User: The target is fungal sorting nexin-3: MSGKREFKSFGSTEETMFSQHHKIPSTSEMYAEPENFLEIEVRNPKTHVPNGVDQRGMYTDYEIICRTNLPNFHKRASRVRRRYSDFEFFRKCLLKEISMLNNPRVVVPHLPGKIYLSNRFSDEVIEERRQGLNRWMQIVAGHPLLQSGSKTLIRFIEDDKFVG

The starting antibody Fv, numbered sequentially along each chain, is: VH: EVQLLESGGGLVQPGGSLRLSCAASGFPISRRTMSWVRQAPGKGLEWVSAINGHTGSTYYADSVKGRFTISRDNSKNTLYLQMNSLRAEDTAVYYCARAHSIGYPGLGLWGRGTLVTVSS VL: QSVLTQPPSVSAAPGQKVTISCSGSSSNIGRHYVSWYQQLPGTAPKLLIYDNNWRPSGIPDRFSGSKSGTSATLGITGLQTGDEADYYCGTLDDSLGAHVFGGGTKLTVL

Here is the predicted structure of the unmutated complex.
Amino acid sequence: MSGKREFKSFGSTEETMFSQHHKIPSTSEMYAEPENFLEIEVRNPKTHVPNGVDQRGMYTDYEIICRTNLPNFHKRASRVRRRYSDFEFFRKCLLKEISMLNNPRVVVPHLPGKIYLSNRFSDEVIEERRQGLNRWMQIVAGHPLLQSGSKTLIRFIEDDKFVG
Amino acid sequence: EVQLLESGGGLVQPGGSLRLSCAASGFPISRRTMSWVRQAPGKGLEWVSAINGHTGSTYYADSVKGRFTISRDNSKNTLYLQMNSLRAEDTAVYYCARAHSIGYPGLGLWGRGTLVTVSS
Amino acid sequence: QSVLTQPPSVSAAPGQKVTISCSGSSSNIGRHYVSWYQQLPGTAPKLLIYDNNWRPSGIPDRFSGSKSGTSATLGITGLQTGDEADYYCGTLDDSLGAHVFGGGTKLTVL
């Protein structure tokens, strides 16, 4: 199935002539999507403490939720987890991919800065980073040329593990 | 934060009218389907009405068709329910609710509700 | 008299598992996504499950949803006294042209 809703209209003349009954449209029209949308959110930070290590090896990852009917995406809904270093790697891969595209210039914003403070695992600092990553992700995933042409973007949003 | 706040409930006589408001904050009401859901005292949930955020198309439960009108003012970010020809069976807490995401029928955000009592 | 049928009540002890069923038809559950709602006493409903089996942020993984044919099921494991609430299924119905809810299930944790 394509990742895109049917564009057929209900009650078309051809369908009306065949059925001889009033066409009963699906009630899913109550929740009908706009043409070509993408919603994305970076949420639900979680800090991990690997076995046998207190602060060394600790890291925070974030859930990326995406819902879309864009035809290039393979999943209508996806949920993956990414850590800050995954965003850094993604940005590097994305810039390399953009340099190979035949399309006009695309500007990828800088990520929110790294956190070097001793309180980098406090709830306040983690939430500030989540908000910055969320804004960044919405800009990148909302860009029409990346939506239509970036396989890197699709893999970052959909793949369980991001490898580039 | 993302919130919905209903107002305008109260006591009204049968045959009377009332207008409910739902003020939304933290998101534009024009992006997602908004709904009214009611719950009579001691009873379950009953869907009343919805407006699709993108098309503006409106939908009504059979029990309220012709008597209730859902509408919105996008500039005020407010959803309305005009209730006319009220009956005793319309007595309920009325909730404003928003679809959890675009294209899906789950109602993810709910207000606290406003009580409408129809009694003589 | 909802078109979606739920048991009126279920009960289980703390720590146990319970399932709550929602039976519908081909005009509703058979063709539309199912959602589940929790309503604690005196509060507004809260979404637990959407799109048959997805959890919103903040809902613990001991809540689960599934759908088969024209029926849906909410599963709750590791029951806690705070789970004592009313539970509703909801979906669309093409025959009614409406959003519909089940009649509700009262969960008692004994």

Advisor: Nothing here is measured in an assay; every structure and every effect on binding is a model's prediction.

User: The first candidate is VH Y104F. Tyr104, in CDR-H3, rests against target Arg67. Briefly, what does this edit do to predicted binding?

Advisor: It has no real effect. Phe104 only grazes target Tyr31 and Arg67, so the lost hydroxyl seems to contribute little. The starting design remains the incumbent.

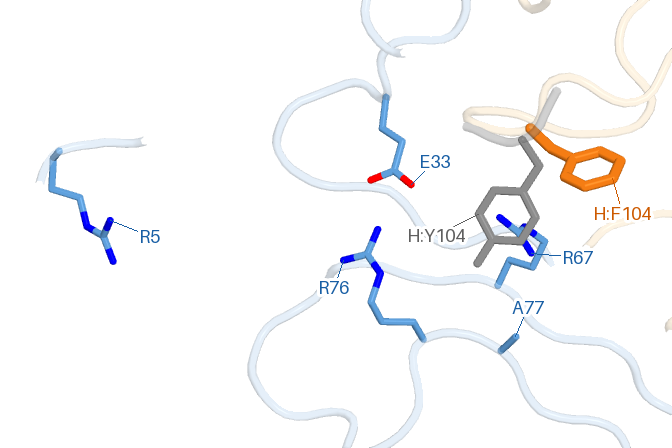
VH Y104F near target Glu33 and Arg67, with the old side chain gray, the new one orange and target residues blue. The close-ups each come from a single predicted structure, whose polar contacts are dashed; the text counts only contacts that most of the models share.

User: Next is VH N52Q/I102A. Asn52 in CDR-H2 hydrogen-bonds to the target backbone at Met30 and Ala32. Ile102 in CDR-H3 lies against target Glu33, Pro34, Phe37 and Glu39, and its backbone bonds to Glu39. Is predicted binding impaired?

Advisor: No, it's preserved, and the incumbent stays. Gln52 bonds to the target backbone at Glu29 and Ala32. Ala102 covers less surface, but its backbone bonds to both Glu39 and Arg67. New contacts form elsewhere with target Tyr31 and may offset the lost packing.

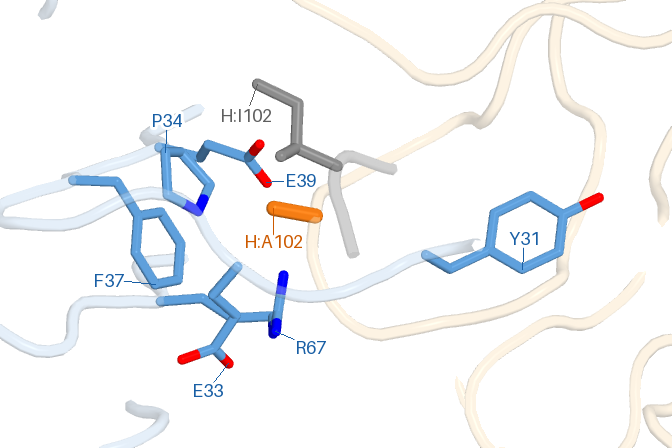
VH I102A beside target Glu33, Phe37, Glu39 and Arg67.

User: VH Thr33 bonds to the backbone of target Met30 and touches Tyr31, VH Tyr104 meets target Arg67, and VL His99 hydrogen-bonds to target Tyr31. Is VH T33L/Y104W with VL H99Y good or bad for predicted binding?

Advisor: Bad, so the incumbent stands. The model cannot place this complex reliably, leaving no contacts to interpret. All three residues grow, and crowding around target Tyr31 is plausible, but no single edit can be blamed.

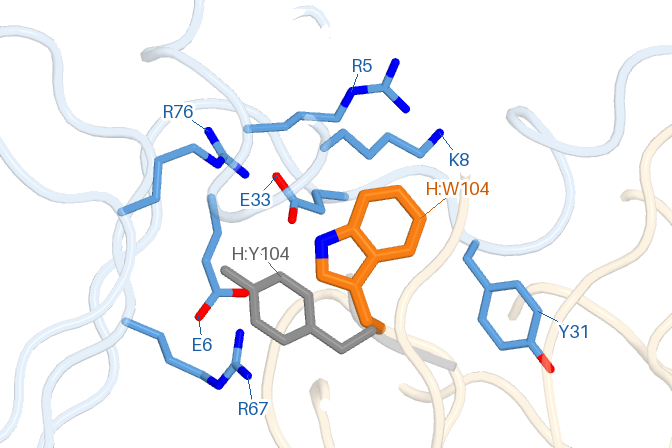
VH Y104W with target Tyr31, Glu33 and Arg67.

User: VH Gly103 shares a backbone-to-backbone hydrogen bond with target Tyr31. Describe the change in predicted affinity from VH G103E.

Advisor: Predicted affinity falls, and the edit is dropped. Again no dependable binding arrangement emerges. The loop may need glycine's small size or flexibility, and a new negative charge might also be repelled by target Glu33.

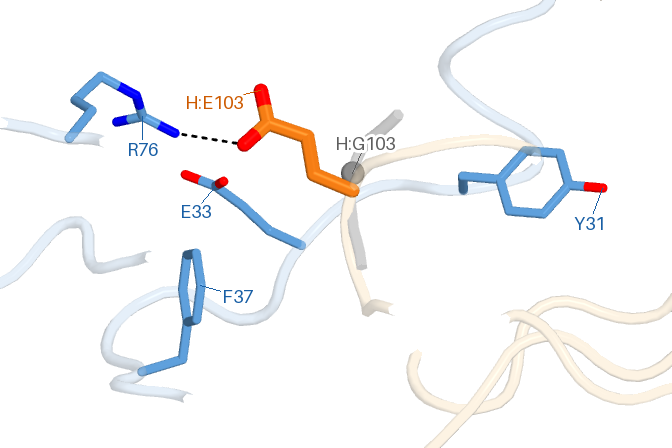
VH G103E with target Tyr31, Glu33 and Phe37.

User: In VL, Pro56 of CDR-L2 brushes target Arg43, and His99 of CDR-L3 hydrogen-bonds to target Tyr31. True or false: VL P56A/H99N makes a weaker predicted binder.

Advisor: False, it becomes a much stronger one in the model, and this is the new incumbent. Asn99 keeps the hydrogen bond and also nestles against Tyr31, while Ala56 still only brushes Arg43. The backbone of VL Gly58 gains a bond to target Asn44, and VH Asn52 settles against target Met30. The compact amide may fit Tyr31 better, or removing proline may relax CDR-L2; their shares cannot be separated.

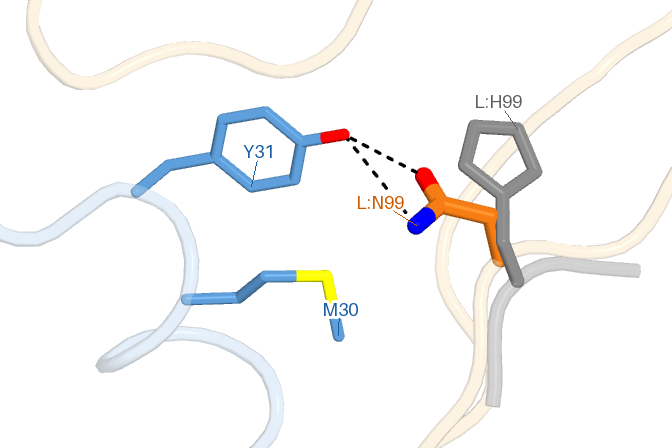
VL H99N beside target Met30 and Tyr31.

User: VH Tyr59 lies against target Glu29 and Met30 and bonds to the Glu29 backbone. VL Tyr50, in the framework, now skims target Arg43 and Ile65. Does predicted binding survive VH Y59V with VL Y50G intact?

Advisor: No, it weakens, and neither edit is kept. Val59 retains only Met30, and Gly50 has no lasting contact. The antibody shifts, and VH Ala99 and VL Asn99 lose their packing against target Tyr31. One or both tyrosines probably help hold its orientation.

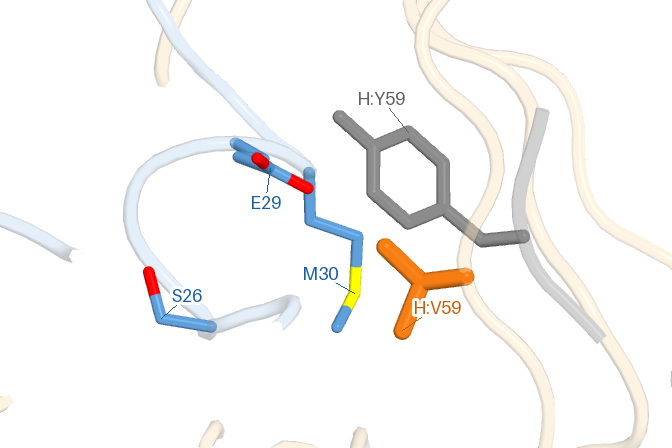
VH Y59V with target Ser26, Glu29 and Met30.

User: In the incumbent, VH Gly103 lightly touches target Tyr31 and Glu33, and VH Tyr104 leans on target Arg67. Briefly, what does VH G103L/Y104V do to predicted binding?

Advisor: It impairs it severely, so the incumbent holds. Leu103 reaches target Glu33, Phe37 and Arg67, and Val104 still meets Arg67, but VL Asn99 no longer sits snugly against target Tyr31. Added contacts need not mean a better fit. As with G103E, losing glycine may distort the loop, though Val104 could share the blame.

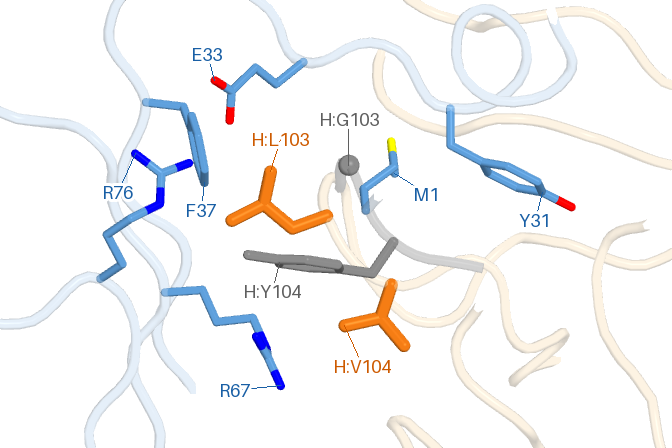
VH G103L/Y104V with target Tyr31, Glu33, Phe37 and Arg67.

User: VH Ile102 still covers target Glu33, Pro34, Phe37 and Glu39, and VL Asp94 in CDR-L3 hydrogen-bonds to target Thr27. Is predicted binding impaired by VH I102L with VL D94T?

Advisor: Yes, it's impaired, and both edits are discarded. Leu102 keeps most of the packing but loses Glu33, Thr94 gives up the Thr27 bond, and VH His54 lets go of target Ala32 and Glu33. Since alanine was tolerated at 102 alongside N52Q, losing aspartate's hydrogen bond is a reasonable but unproven suspect.

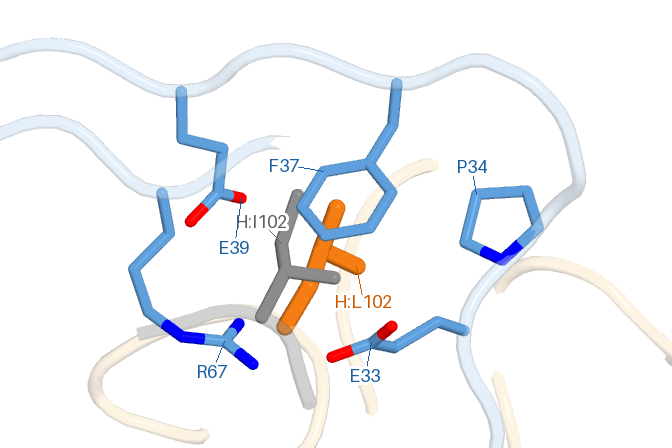
VH I102L with target Glu33, Pro34, Phe37 and Glu39.

User: The next candidate is VH Y104R, replacing the tyrosine that lies against target Arg67. Good or bad for predicted binding?

Advisor: Good, and it becomes the incumbent. Arg104 lies against Arg67 despite their like charges, and VH His54 loses its contacts with target Ala32 and Glu33, so the contacts don't explain the gain. Arginines can stack, and target Glu33 might temper the repulsion, but that is conjecture.

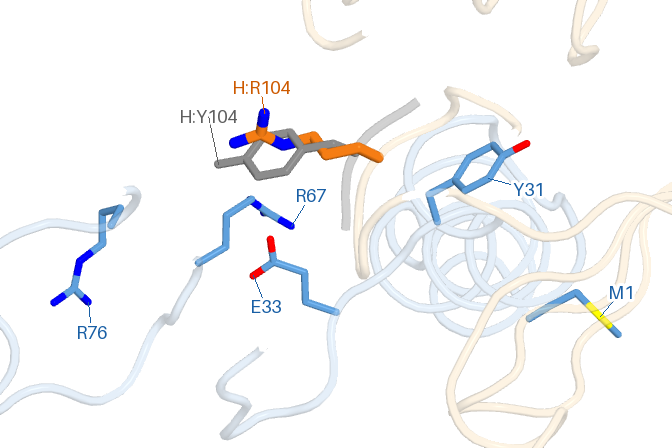
VH Y104R with target Tyr31, Glu33 and Arg67.

User: VH Ile102 covers the same target patch, its backbone now bonded to Glu39 and Arg67. VL Trp54 in CDR-L2 lies across target Ile65, Ala77 and Arg79. Describe the change in predicted affinity from VH I102N with VL W54L.

Advisor: Predicted affinity falls sharply, leaving the incumbent in place. Asn102 adds a hydrogen bond to Glu39 but loses Phe37. Leu54 only grazes Arg79, and the bond from VL Gly58 to target Asn44 disappears. A new polar contact apparently cannot make up for reduced nonpolar packing at two sites.

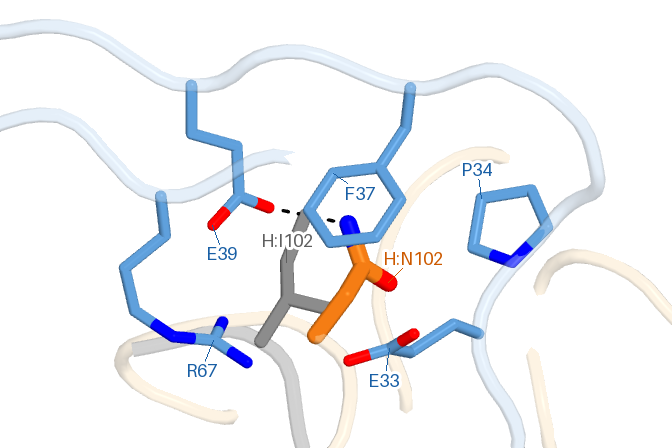
VH I102N with target Glu33, Pro34, Phe37 and Glu39.

User: VH Asn52 bonds to the target backbone at Glu29, Met30 and Ala32, VH Ser101 touches target Arg67, and VL Leu92 meets target Thr27 and Tyr31. True or false: VH N52D/S101I with VL L92V makes a weaker predicted binder.

Advisor: True, far weaker, and the incumbent is unchanged. The model finds no trustworthy placement. Aspartate cannot donate hydrogen bonds to backbone carbonyls as asparagine can, and it would sit near acidic Glu29. That could explain the loss, though the other edits may contribute.

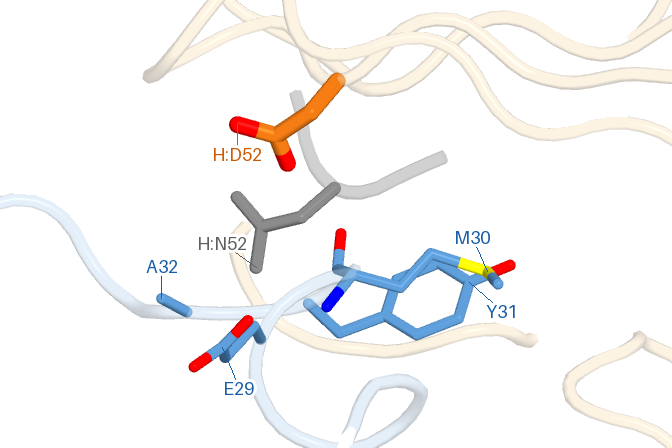
VH N52D with target Glu29, Met30, Tyr31 and Ala32.

User: VL L92A shortens that CDR-L3 leucine beside target Thr27 and Tyr31. Does predicted binding survive intact?

Advisor: Yes, essentially intact, though the edit is not adopted. Ala92 keeps Thr27 and loses Tyr31, which suggests that this leucine's reach to the tyrosine is dispensable.

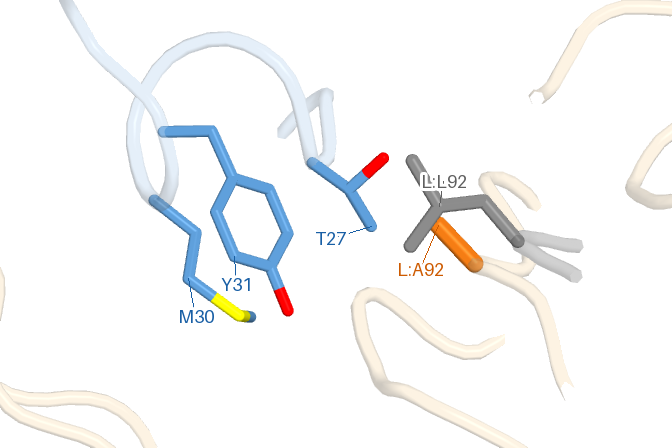
VL L92A with target Thr27, Met30 and Tyr31.

User: VH Ser35 is just within reach of target Tyr31, and VH Ser101 rests on target Arg67. Briefly, what does VH S35N/S101T do to predicted binding?

Advisor: It has no appreciable effect, so the incumbent stays. Asn35 gains a hydrogen bond to Tyr31, while Thr101 only skims target Glu39 and Arg67. The changes may cancel, or both may matter little.

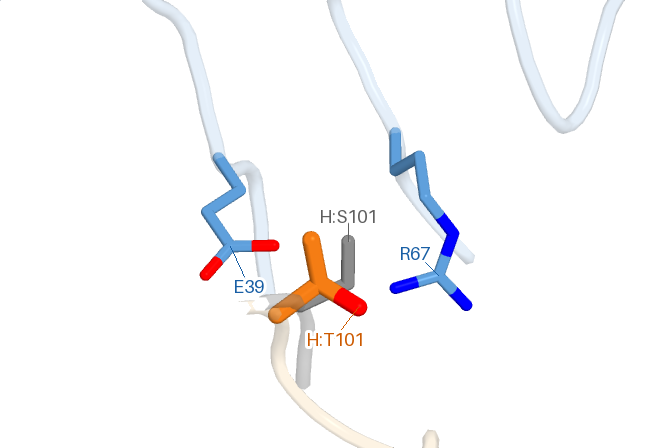
VH S101T with target Glu39 and Arg67.

User: VH Leu107 in CDR-H3 makes glancing contact with target Tyr31. Is predicted binding impaired by VH L107F?

Advisor: No, it's preserved, without displacing the incumbent. Phe107 is just as loosely engaged with Tyr31, so there seems to be room for a ring but little for it to grip.

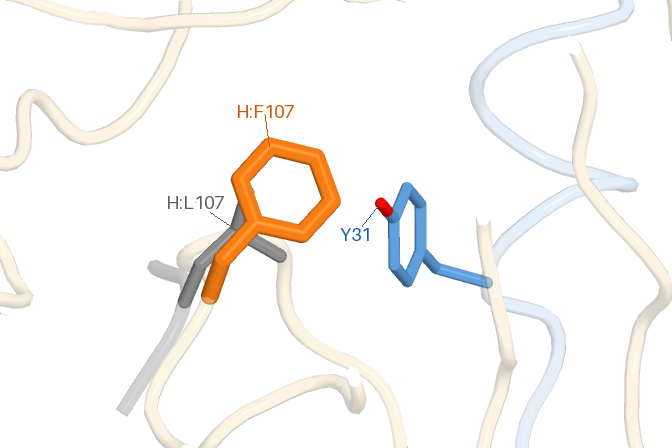
VH L107F near target Tyr31.

User: VH Asn52 bonds to the target backbone at Glu29, Met30 and Ala32 and lies against Met30. VH Pro105 sits against target Tyr31. Good or bad for predicted binding: VH N52R/P105T?

Advisor: Very bad, and the pair is rejected. Arg52 keeps the Glu29 and Ala32 bonds but loses Met30, while Thr105 still meets Tyr31. VH Ile102 loses target Glu33 and Phe37. VH Ser101 gains bonds to target Glu39 and Arg67, and VH Arg104 forms a salt bridge with Glu33, but these apparently fail to compensate. Arginine may be too bulky at 52, although Thr105 could also alter the loop.

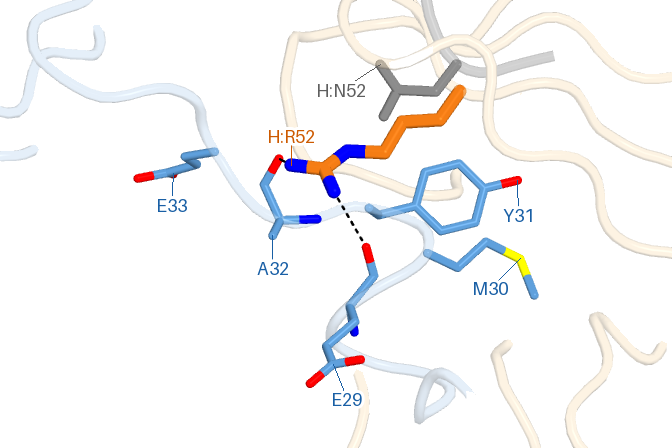
VH N52R with target Glu29, Met30, Ala32 and Glu33.

User: VH Pro105 presses on target Tyr31, VH Leu107 grazes it, and VL Asp93 grazes target Thr27. Describe the change in predicted affinity from VH P105H/L107F with VL D93S.

Advisor: Predicted affinity rises, and all three edits enter the incumbent. His105 lies against Tyr31, while Phe107 and Ser93 stay peripheral. VH Ser101 bonds to target Glu39 and Arg67, though it also did so with N52R/P105T, so those bonds cannot be the whole reason. L107F alone was neutral, which points to His105, Ser93 or the combination.

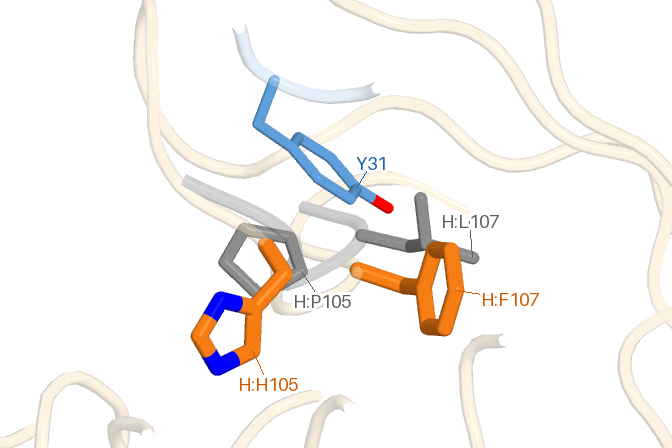
VH P105H/L107F beside target Tyr31.

User: VL Trp54 now rests on target Ala77 and Arg79. True or false: VL W54H makes a weaker predicted binder.

Advisor: True, it becomes weaker, so tryptophan stays. His54 loses Ala77 and merely brushes Arg79, and VH Asn52 and Tyr59 lose some contacts with target Glu29 and Met30. The broad indole ring probably spans this strand surface as smaller residues cannot, which also fits the loss seen with I102N and W54L.

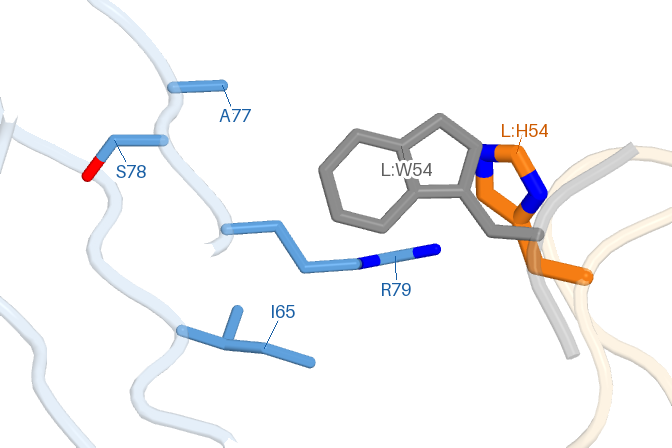
VL W54H with target Ile65, Ala77 and Arg79.

User: Which design is best overall?

Advisor: The incumbent carrying VH Y104R/P105H/L107F and VL P56A/D93S/H99N. It is predicted to bind far better than the start, with a confidently modelled interface: VH: EVQLLESGGGLVQPGGSLRLSCAASGFPISRRTMSWVRQAPGKGLEWVSAINGHTGSTYYADSVKGRFTISRDNSKNTLYLQMNSLRAEDTAVYYCARAHSIGRHGFGLWGRGTLVTVSS VL: QSVLTQPPSVSAAPGQKVTISCSGSSSNIGRHYVSWYQQLPGTAPKLLIYDNNWRASGIPDRFSGSKSGTSATLGITGLQTGDEADYYCGTLSDSLGANVFGGGTKLTVL

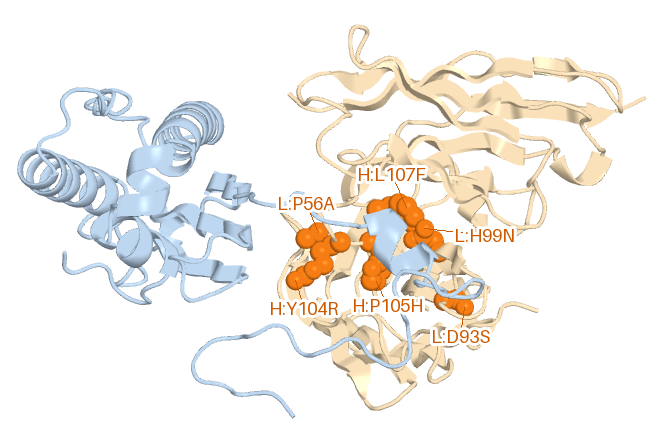
The final complex, with the target pale blue, the binder pale orange and side chains that differ from the start as orange spheres.

User: What does this target want from a binder?

Advisor: The predictions favor a close fit around target Met30 and Tyr31. VH Trp47, Ala50 and Tyr59 enclose the methionine, while VH Thr33, VH His105 and VL Asn99 meet the tyrosine, with Asn99 supplying a hydrogen bond. A neutral amide at VH 52 suits the neighboring target backbone, and VL Asp94 bonds to target Thr27.

In CDR-H3, they favor a nonpolar residue at 102 against target Phe37, glycine at 103 and arginine at 104, although that arginine's advantage remains unexplained. VH Arg32 and Ser101 provide polar partners for target Glu39. On the target's strands, they favor a large aromatic at VL 54 over Ala77 and Arg79. VL 92 tolerates a smaller side chain, and VH 107 a larger one.

The clearest things to avoid are glutamate at VH 103 and histidine at VL 54, each unfavorable on its own. On the less certain evidence of combined edits, the predictions also disfavor charge at VH 52, leucine at VH 103, enlarging VH 33 and VL 99 together, and removing both VH Tyr59 and VL Tyr50.